Student: The target is a PerC family transcriptional regulator from Enterobacteriaceae, with this sequence: MSLVAEILEYIKTSPGSSAAAICDAFPQYPRPAVQRAAYRLYDAGYTTRSGEKNKFLYTFNESRIESDVKPLQETRHAKALITQAGELEQKGLYLRAATVWAEAFDASQSITEREQCLRRKRKCLTWGARAKSSERIYETSGRFVG

The starting antibody Fv is: VH: QVQLQESGPGLVKPSETLSLTCTVSGFSISGYAWHWVRQAPGKGLEWLGVIASTGVTQYNTPFTSRLTISVDTSKNQFSLKLSSVTAADTAVYYCARGEGGSIDHWGQGTLVTVSS VL: EIVLTQSPDFQSVTPKEKVTITCRASQSVDNYLHWYQQKPDQSPKLLIKHASELESGIPSRFSGSGSGTDFTLTINSLEAEDAATYYCQQQAYSITTFGQGTKLEIK

Modelled complex:
């Protein structure tokens, strides 16, 4: 189970948790990684937050749960886009791959899958800026890296 | 009002298991991280490990094979077992509460001597 | 493993003077750096959390600054009861570490 999914399950059972409290519940992970994951859940709409800057409390967004149950056709479409984006990465076409990762993110209904799409998009934009379309990252197999 | 109290034998024979319990009062053990830290006579602080109230642990690298930290939320206690002790394990042992990465409440400490 | 190196190891200081203790991390710990005071035969006491946040009940003469790798604890008018050993501590990563300690004595 991904860190993001573990944190979401924790927030479901411990609503109104601060990022610091969430970090305390996951001592096996670096604090910046837990804080980023909690923010990503909020940014993607899986949680809401309240309170003040640096003291935000996260609560599970129940309306978002219903949207995670999508027609199977949409799920297959998202997986096809993920496959296409991975193929473009392997060919070194990073800016094109980033576009397809963004499309996969929009089509994805799974929190884990959406996180993957976003991470791959960011890496592709970084590598595309460095590589000028001809350089390739052959050591990256397309595996998810957190 | 939060109080932490270490309890257990003050003398342990070499090769045996050091066992301590921390009793927490004034606060529920849930929602915080719970630490064990030790200090050899005349030396600095050495972090041993932490347990979340969920039972998730993280141990300092030298102790991963010998250290077990556990929590009993129904008794509001957490505990330490350190196996195969030597004289180098003689120290004052502290239990402590973690919040947000800092350690804001400390027990009084208990000296454990490892000697034949 | 994050190594925290404090300076100085020992300092003898005149009351009312400003004291500065440093802590250097072997790699960035962001602001996850905390300071403790330990008087002889006592448990450590939290002074400063997250580099610069004064813990409730701690006198305002104590302050902390820094981020990343270089941190400073300042005592802005040393009092006799401040004679103690001071430790920095980090938990930016899963393994918590402490500095080796800085002992302050009063002349």
């Amino acid at each position: 189970m991904s860190l993001v999914a573990e944190i979401l399950e924790y927030i479901k059972t411990s609503p109104g948790s601060s990022a610091a409290a969430i970090c305390d519940a996951f001592p096996q992970y670096p604090r910046p990684a837990v804080q980023r994951a909690a923010y990503r859940l909020y940014d993607a709409g899986y949680t809401t937050r309240s309170g003040e800057k640096n003291k935000f409390l996260y609560t599970f967004n129940e309306s978002r749960i219903e949207s995670d149950v999508k027609p199977l056709q949409e799920t297959r479409h998202a997986k096809a886009l993920i496959t296409q984006a991975g193929e473009l990465e392997q060919k070194g076409l990073y800016l094109r791959a980033a576009t397809v990762w963004a499309e996969a993110f929009d089509a994805s209904q799974s929190i884990t899958e959406r996180e993957q799409c976003l991470r791959r998009k960011r890496k592709c934009l970084t590598w595309g800026a460095r590589a000028k379309s001809s350089e390739r990252i052959y050591e990256t197999s397309g595996r998810f890296v957190g | 009002q939060v109080q932490l109290q270490e309890s257990g034998p003050g003398l342990v024979k070499p090769s045996e298991t050091l066992s301590l319990t921390c009793t927490v009062s004034g606060f529920s053990i849930s929602g915080y991280a719970w630490h064990w830290v030790r200090q050899a006579p005349g030396k600095g602080l050495e972090w041993l490990g932490v347990i979340a109230s969920t039972g998730v642990t993280q141990y300092n690298t030298p102790f991963t094979s010998r250290l077990t930290i556990s929590v009993d939320t129904s008794k509001n206690q957490f505990s330490l077992k350190l196996s195969s002790v030597t004289a180098a394990d003689t120290a004052v042992y502290y239990c402590a509460r973690g919040e947000g990465g800092s350690i804001d409440h400390w027990g009084q400490g208990t000296l454990v001597t490892v000697s034949s | 493993e994050i190594v925290l190196t404090q300076s100085p190891d020992f300092q003898s200081v005149t009351p009312k003077e400003k004291v500065t203790i440093t802590c250097r991390a072997s790699q960035s710990v962001d602001n996850y750096l905390h300071w403790y005071q330990q008087k002889p035969d006592q448990s450590p006491k939290l002074l400063i959390k997250h580099a610069s946040e004064l813990e409730s009940g701690i006198p305002s003469r104590f302050s902390g600054s820094g981020s990343g790798t270089d941190f400073t604890l300042t005592i802005n008018s040393l009092e006799a009861e401040d004679a103690a050993t001071y430790y920095c501590q980090q938990q930016a990563y899963s393994i918590t570490t402490f500095g080796q300690g800085t002992k302050l004595e009063i002349k």

Tutor: All structures and binding effects here are model predictions, so experiments might show something different.

Student: Numbering each chain sequentially, the first step is G100H in the heavy chain (HC). Does it outperform the starting parent?

Tutor: No, it is predicted to underperform badly. HC G100, in CDR-H3, hydrogen-bonds through its backbone to target D24, while the variant has no reliable pose. Such a close approach may leave no room for a side chain.

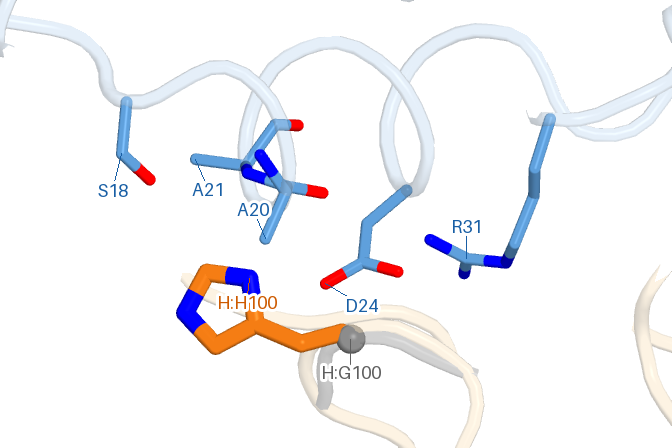
HC G100H on the parent's pose near target D24 and R31, with the old residue gray, the new orange and the target blue. Throughout, dashed lines are the polar contacts of just the one model drawn; the text counts only contacts that most of the models share.

Student: How does HC V56Y with light-chain (LC) S94I stack up against the parent?

Tutor: Far behind in predicted binding. HC V56 in CDR-H2 rests against target P27, and LC S94 in CDR-L3 against target Q28. The variant cannot be placed confidently. Added bulk could be the trouble at either position.

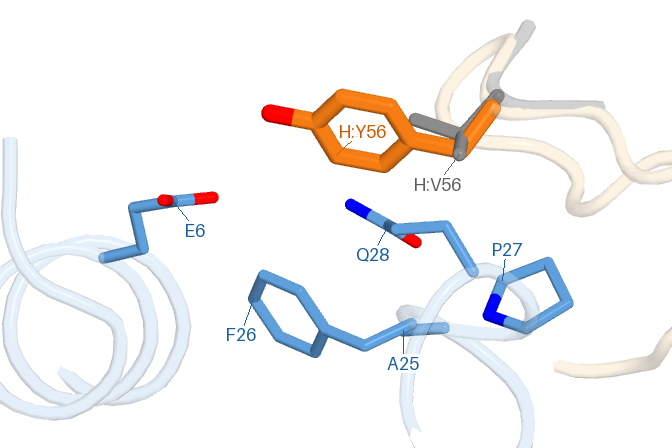
HC V56Y on the parent's pose, near target A25, P27 and Q28.

Student: Does LC Y32P improve binding?

Tutor: No, it makes predicted binding much worse. This CDR-L1 tyrosine lies against target R31 and P32 and hydrogen-bonds to Q35. Proline lacks its reach and hydroxyl and may distort the loop, which could explain why no dependable pose emerges.

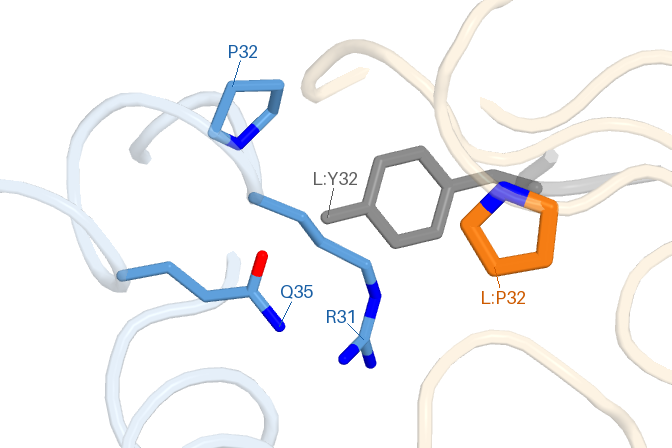
LC Y32P on the parent's pose, beside target R31, P32 and Q35.

Student: Does HC I103F outperform the parent?

Tutor: Yes, it is predicted to, and it becomes the parent. Neither residue at this CDR-H3 position keeps contact with the target. Elsewhere, hydrogen bonds appear from HC T54 to the target A25 backbone and from LC Q91 to target R31. The larger ring may help indirectly by settling the binding loops.

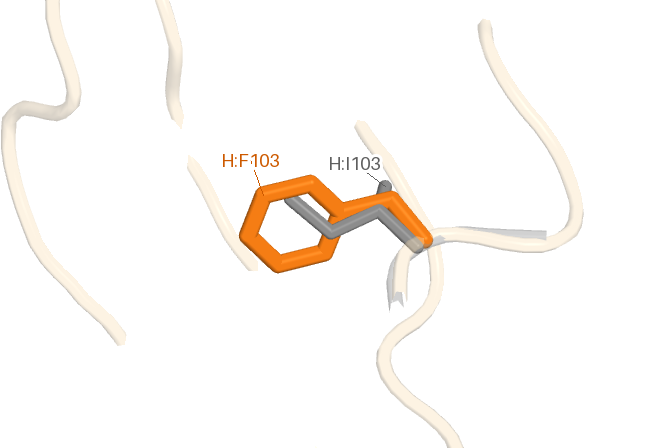
HC I103F with the old binder laid onto the new pose, and no target residue near enough to draw.

Student: How do LC H50Q and Q91Y together compare?

Tutor: They fall far behind in the model. LC position 50, in CDR-L2, has no lasting target contact either way. LC Y91 keeps the backbone hydrogen bond to target R31 but trades glutamine's side-chain bond for packing. That arginine may prefer an amide partner, though the two substitutions aren't separated.

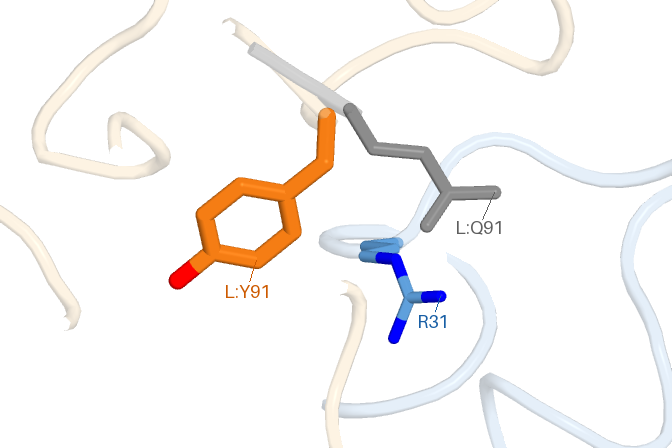
LC Q91Y beside target R31, with the old binder laid onto the new pose.

Student: Do HC S53L, HC Q58T and LC E53I improve binding?

Tutor: No, computed binding is much worse, with no trustworthy pose. In the parent, HC S53 grazes target Y10 and A25, HC Q58 grazes target P27 and Q28, and LC E53 makes no steady contact. These light contacts don't explain the drop.

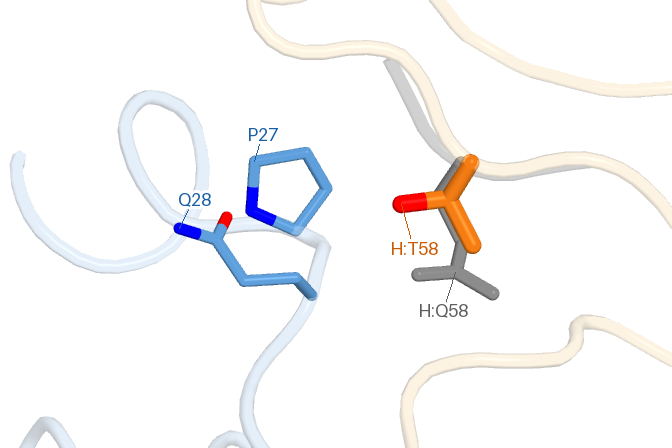
HC Q58T near target P27 and Q28.

Student: Does LC N31I with LC Q91W outperform the parent?

Tutor: No, it is expected to underperform by a wide margin. LC position 31 stays out of steady contact. LC W91 leans on target P27 and R31 and keeps the backbone bond, but the side-chain bond to R31 again disappears, a plausible cost. HC T54 gains packing against target A25, while LC S94 loses it against target Q28.

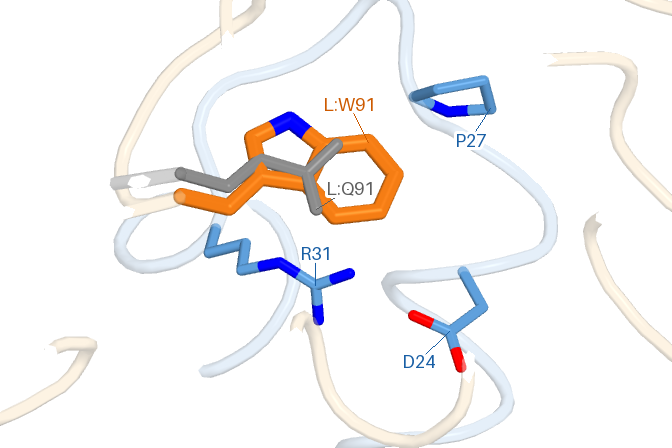
LC Q91W with target D24, P27 and R31.

Student: How does LC Y93N with LC S94G stack up?

Tutor: Roughly level in the prediction, so the parent stays. Their packing against target P30 and Q28 fades to glancing contact with P30 and P27. Meanwhile HC T54 settles against target A25 and HC Q58 against target Q28, perhaps compensating.

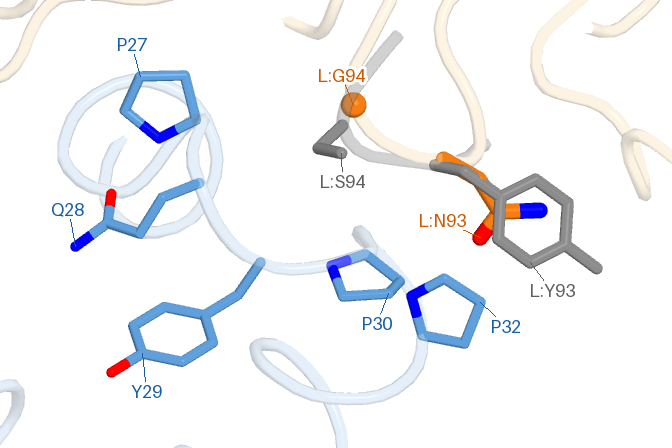
LC Y93N and S94G near target P27 through P30.

Student: Do HC V56N, LC Y93N and LC S94R improve binding?

Tutor: Yes, predicted binding improves, and all three carry forward. HC N56 keeps valine's contact with target P27, adds Q28, and hydrogen-bonds to the A25 backbone, which valine's side chain cannot do. LC N93 only brushes target P30, but LC R94 extends its position's reach from target Q28 to Y29 and P30. HC A33 also gains packing against target D24. No single substitution can take the credit.

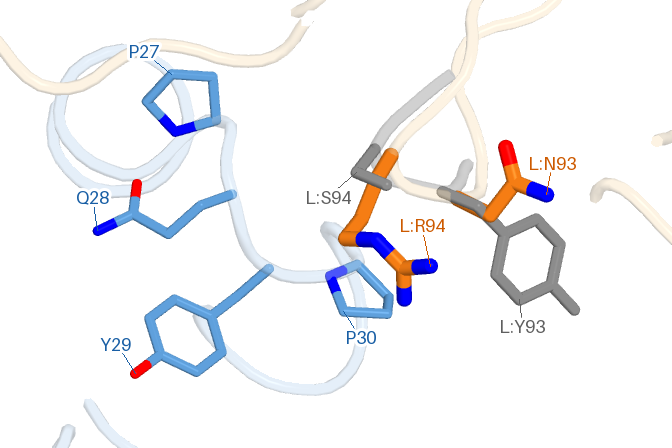
LC Y93N and S94R beside target P27, Q28, Y29 and P30.

Student: Does a step combining HC Q58Y, HC D104A and LC Q91H outperform this parent?

Tutor: No, it underperforms severely in the model and has no reliable pose. It replaces HC Q58, which sits against target P27, and LC Q91, which hydrogen-bonds to target R31. Either could matter, and HC D104, though without steady target contact, might support CDR-H3.

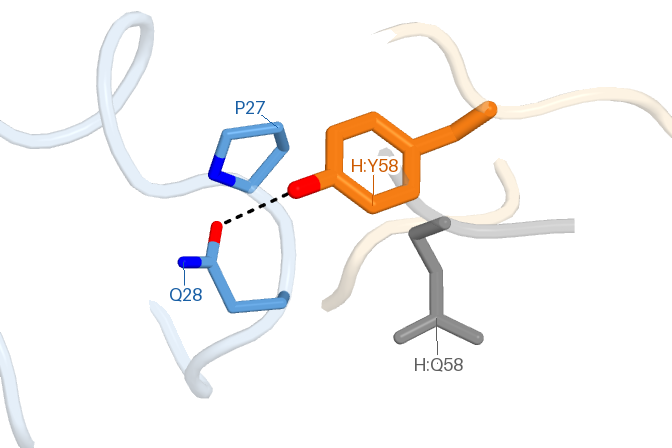
HC Q58Y near target P27 and Q28.

Student: Where do HC V50L, HC Q58H and LC Y32Q stand against the parent?

Tutor: Far behind in computed binding, again without a confident placement. Both original HC residues touch target P27, and LC Y32 engages target R31, P32 and Q35. Disturbing the fit around the target loop or losing the aromatic ring could each be costly.

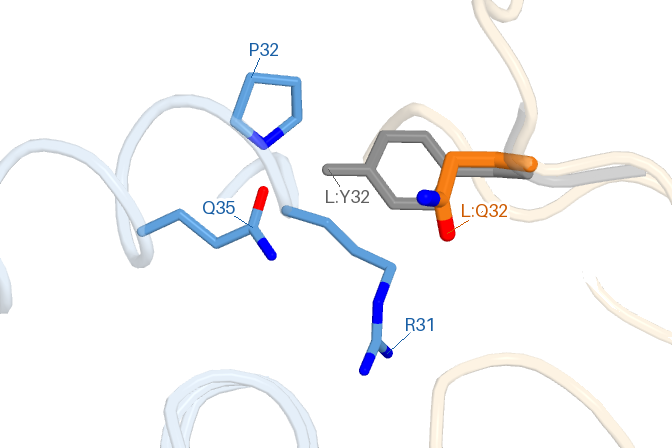
LC Y32Q on the parent's pose, with target R31, P32 and Q35.

Student: Do HC T57A, HC Q58T and LC N93Y improve binding?

Tutor: No, they make predicted binding much worse. HC position 57 still skims target P27 and Q28, while HC T58 exchanges packing on P27 for hydrogen bonds to both backbones. LC Y93 now presses on target P30 and P32, and LC Y32 loses its packing on P32. The tyrosines may compete, but the contacts don't clearly explain so large a loss.

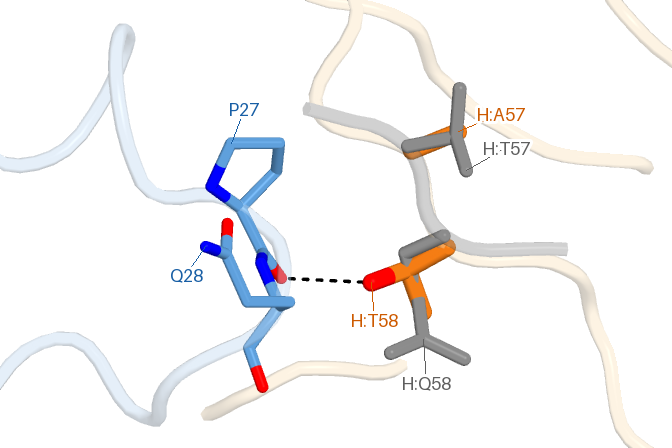
HC T57A and Q58T beside target P27 and Q28.

Student: Does the variant with HC G31K, Q58R and E99D outperform the parent?

Tutor: No, it is predicted to do far worse. HC K31 loses glycine's faint contact with target Y10, and HC R58 still meets target P27. Where HC E99 only grazes target D24, D99 puts a negative charge close to it. Repulsion is a plausible contributor.

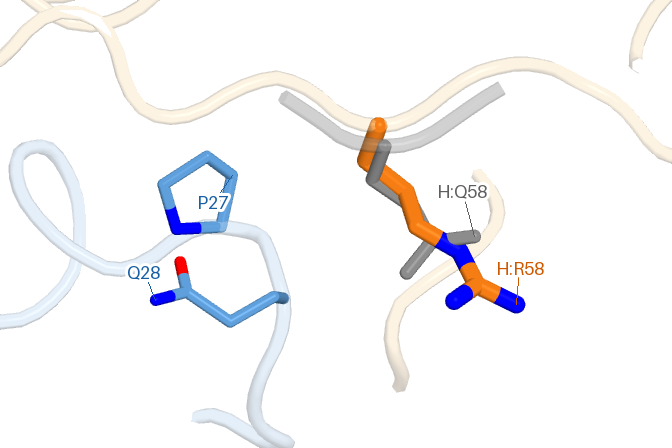
HC Q58R near target P27 and Q28.

Student: How does HC T54I with LC R94S stack up?

Tutor: Ahead in predicted binding, and both are kept. HC I54 lies against target Y10 as threonine does, but offers the ring more nonpolar surface, which may help. LC S94 holds target Q28 and Y29 while giving up P30, and HC Q58 loses its packing against target P27. Either substitution could drive the gain.

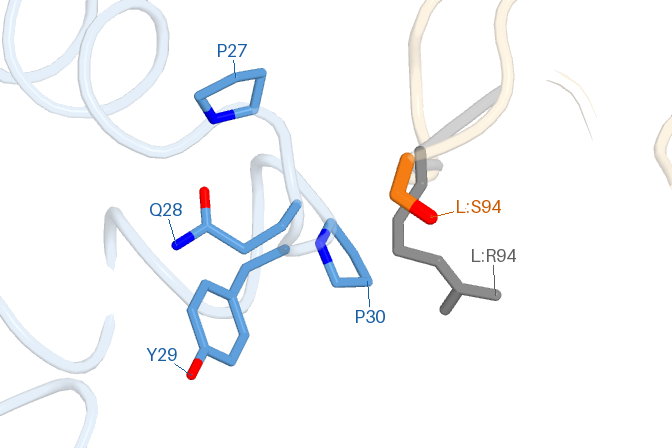
LC R94S with target P27 through P30.

Student: Which design is best overall?

Tutor: That last one, which differs from the start by HC T54I, V56N and I103F and LC Y93N. It is predicted to bind far better than the start, with moderate confidence in its interface: VH: QVQLQESGPGLVKPSETLSLTCTVSGFSISGYAWHWVRQAPGKGLEWLGVIASIGNTQYNTPFTSRLTISVDTSKNQFSLKLSSVTAADTAVYYCARGEGGSFDHWGQGTLVTVSS VL: EIVLTQSPDFQSVTPKEKVTITCRASQSVDNYLHWYQQKPDQSPKLLIKHASELESGIPSRFSGSGSGTDFTLTINSLEAEDAATYYCQQQANSITTFGQGTKLEIK

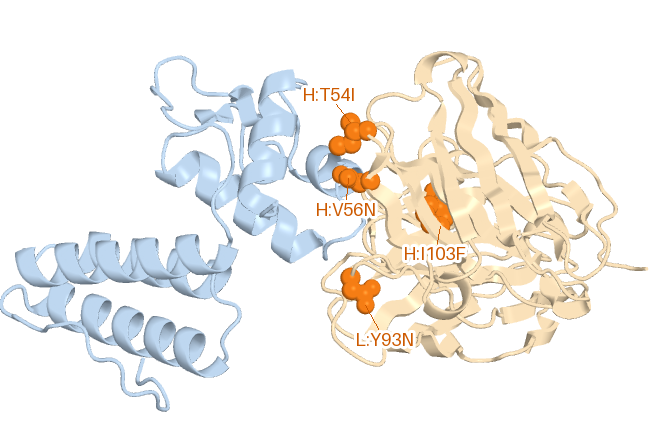
The final complex, with the target pale blue, the binder pale orange and side chains that differ from the start as orange spheres.

Student: What does this target want from a binder?

Tutor: The predictions favor compact side chains around its P27 loop. HC V50 and A52 cradle target P27, the amides of HC N56 and Q58 bond to the target backbone at A25 and Q28, and a small LC S94 suffices against target Q28 and Y29. Nonpolar HC I54 meets target Y10, while tiny HC A33 and G100 fit beside target D24. On the helix after the loop, aromatic LC Y32 covers target R31 and P32 and bonds to Q35, and the LC Q91 amide and A92 backbone hold target R31. Phenylalanine is favored at HC 103, apparently as indirect support.

They disfavor histidine at HC 100 and proline at LC 32. Less certainly, since these come only in combinations, they argue against rings at LC 91, replacing HC Q58, and negative charge close to target D24.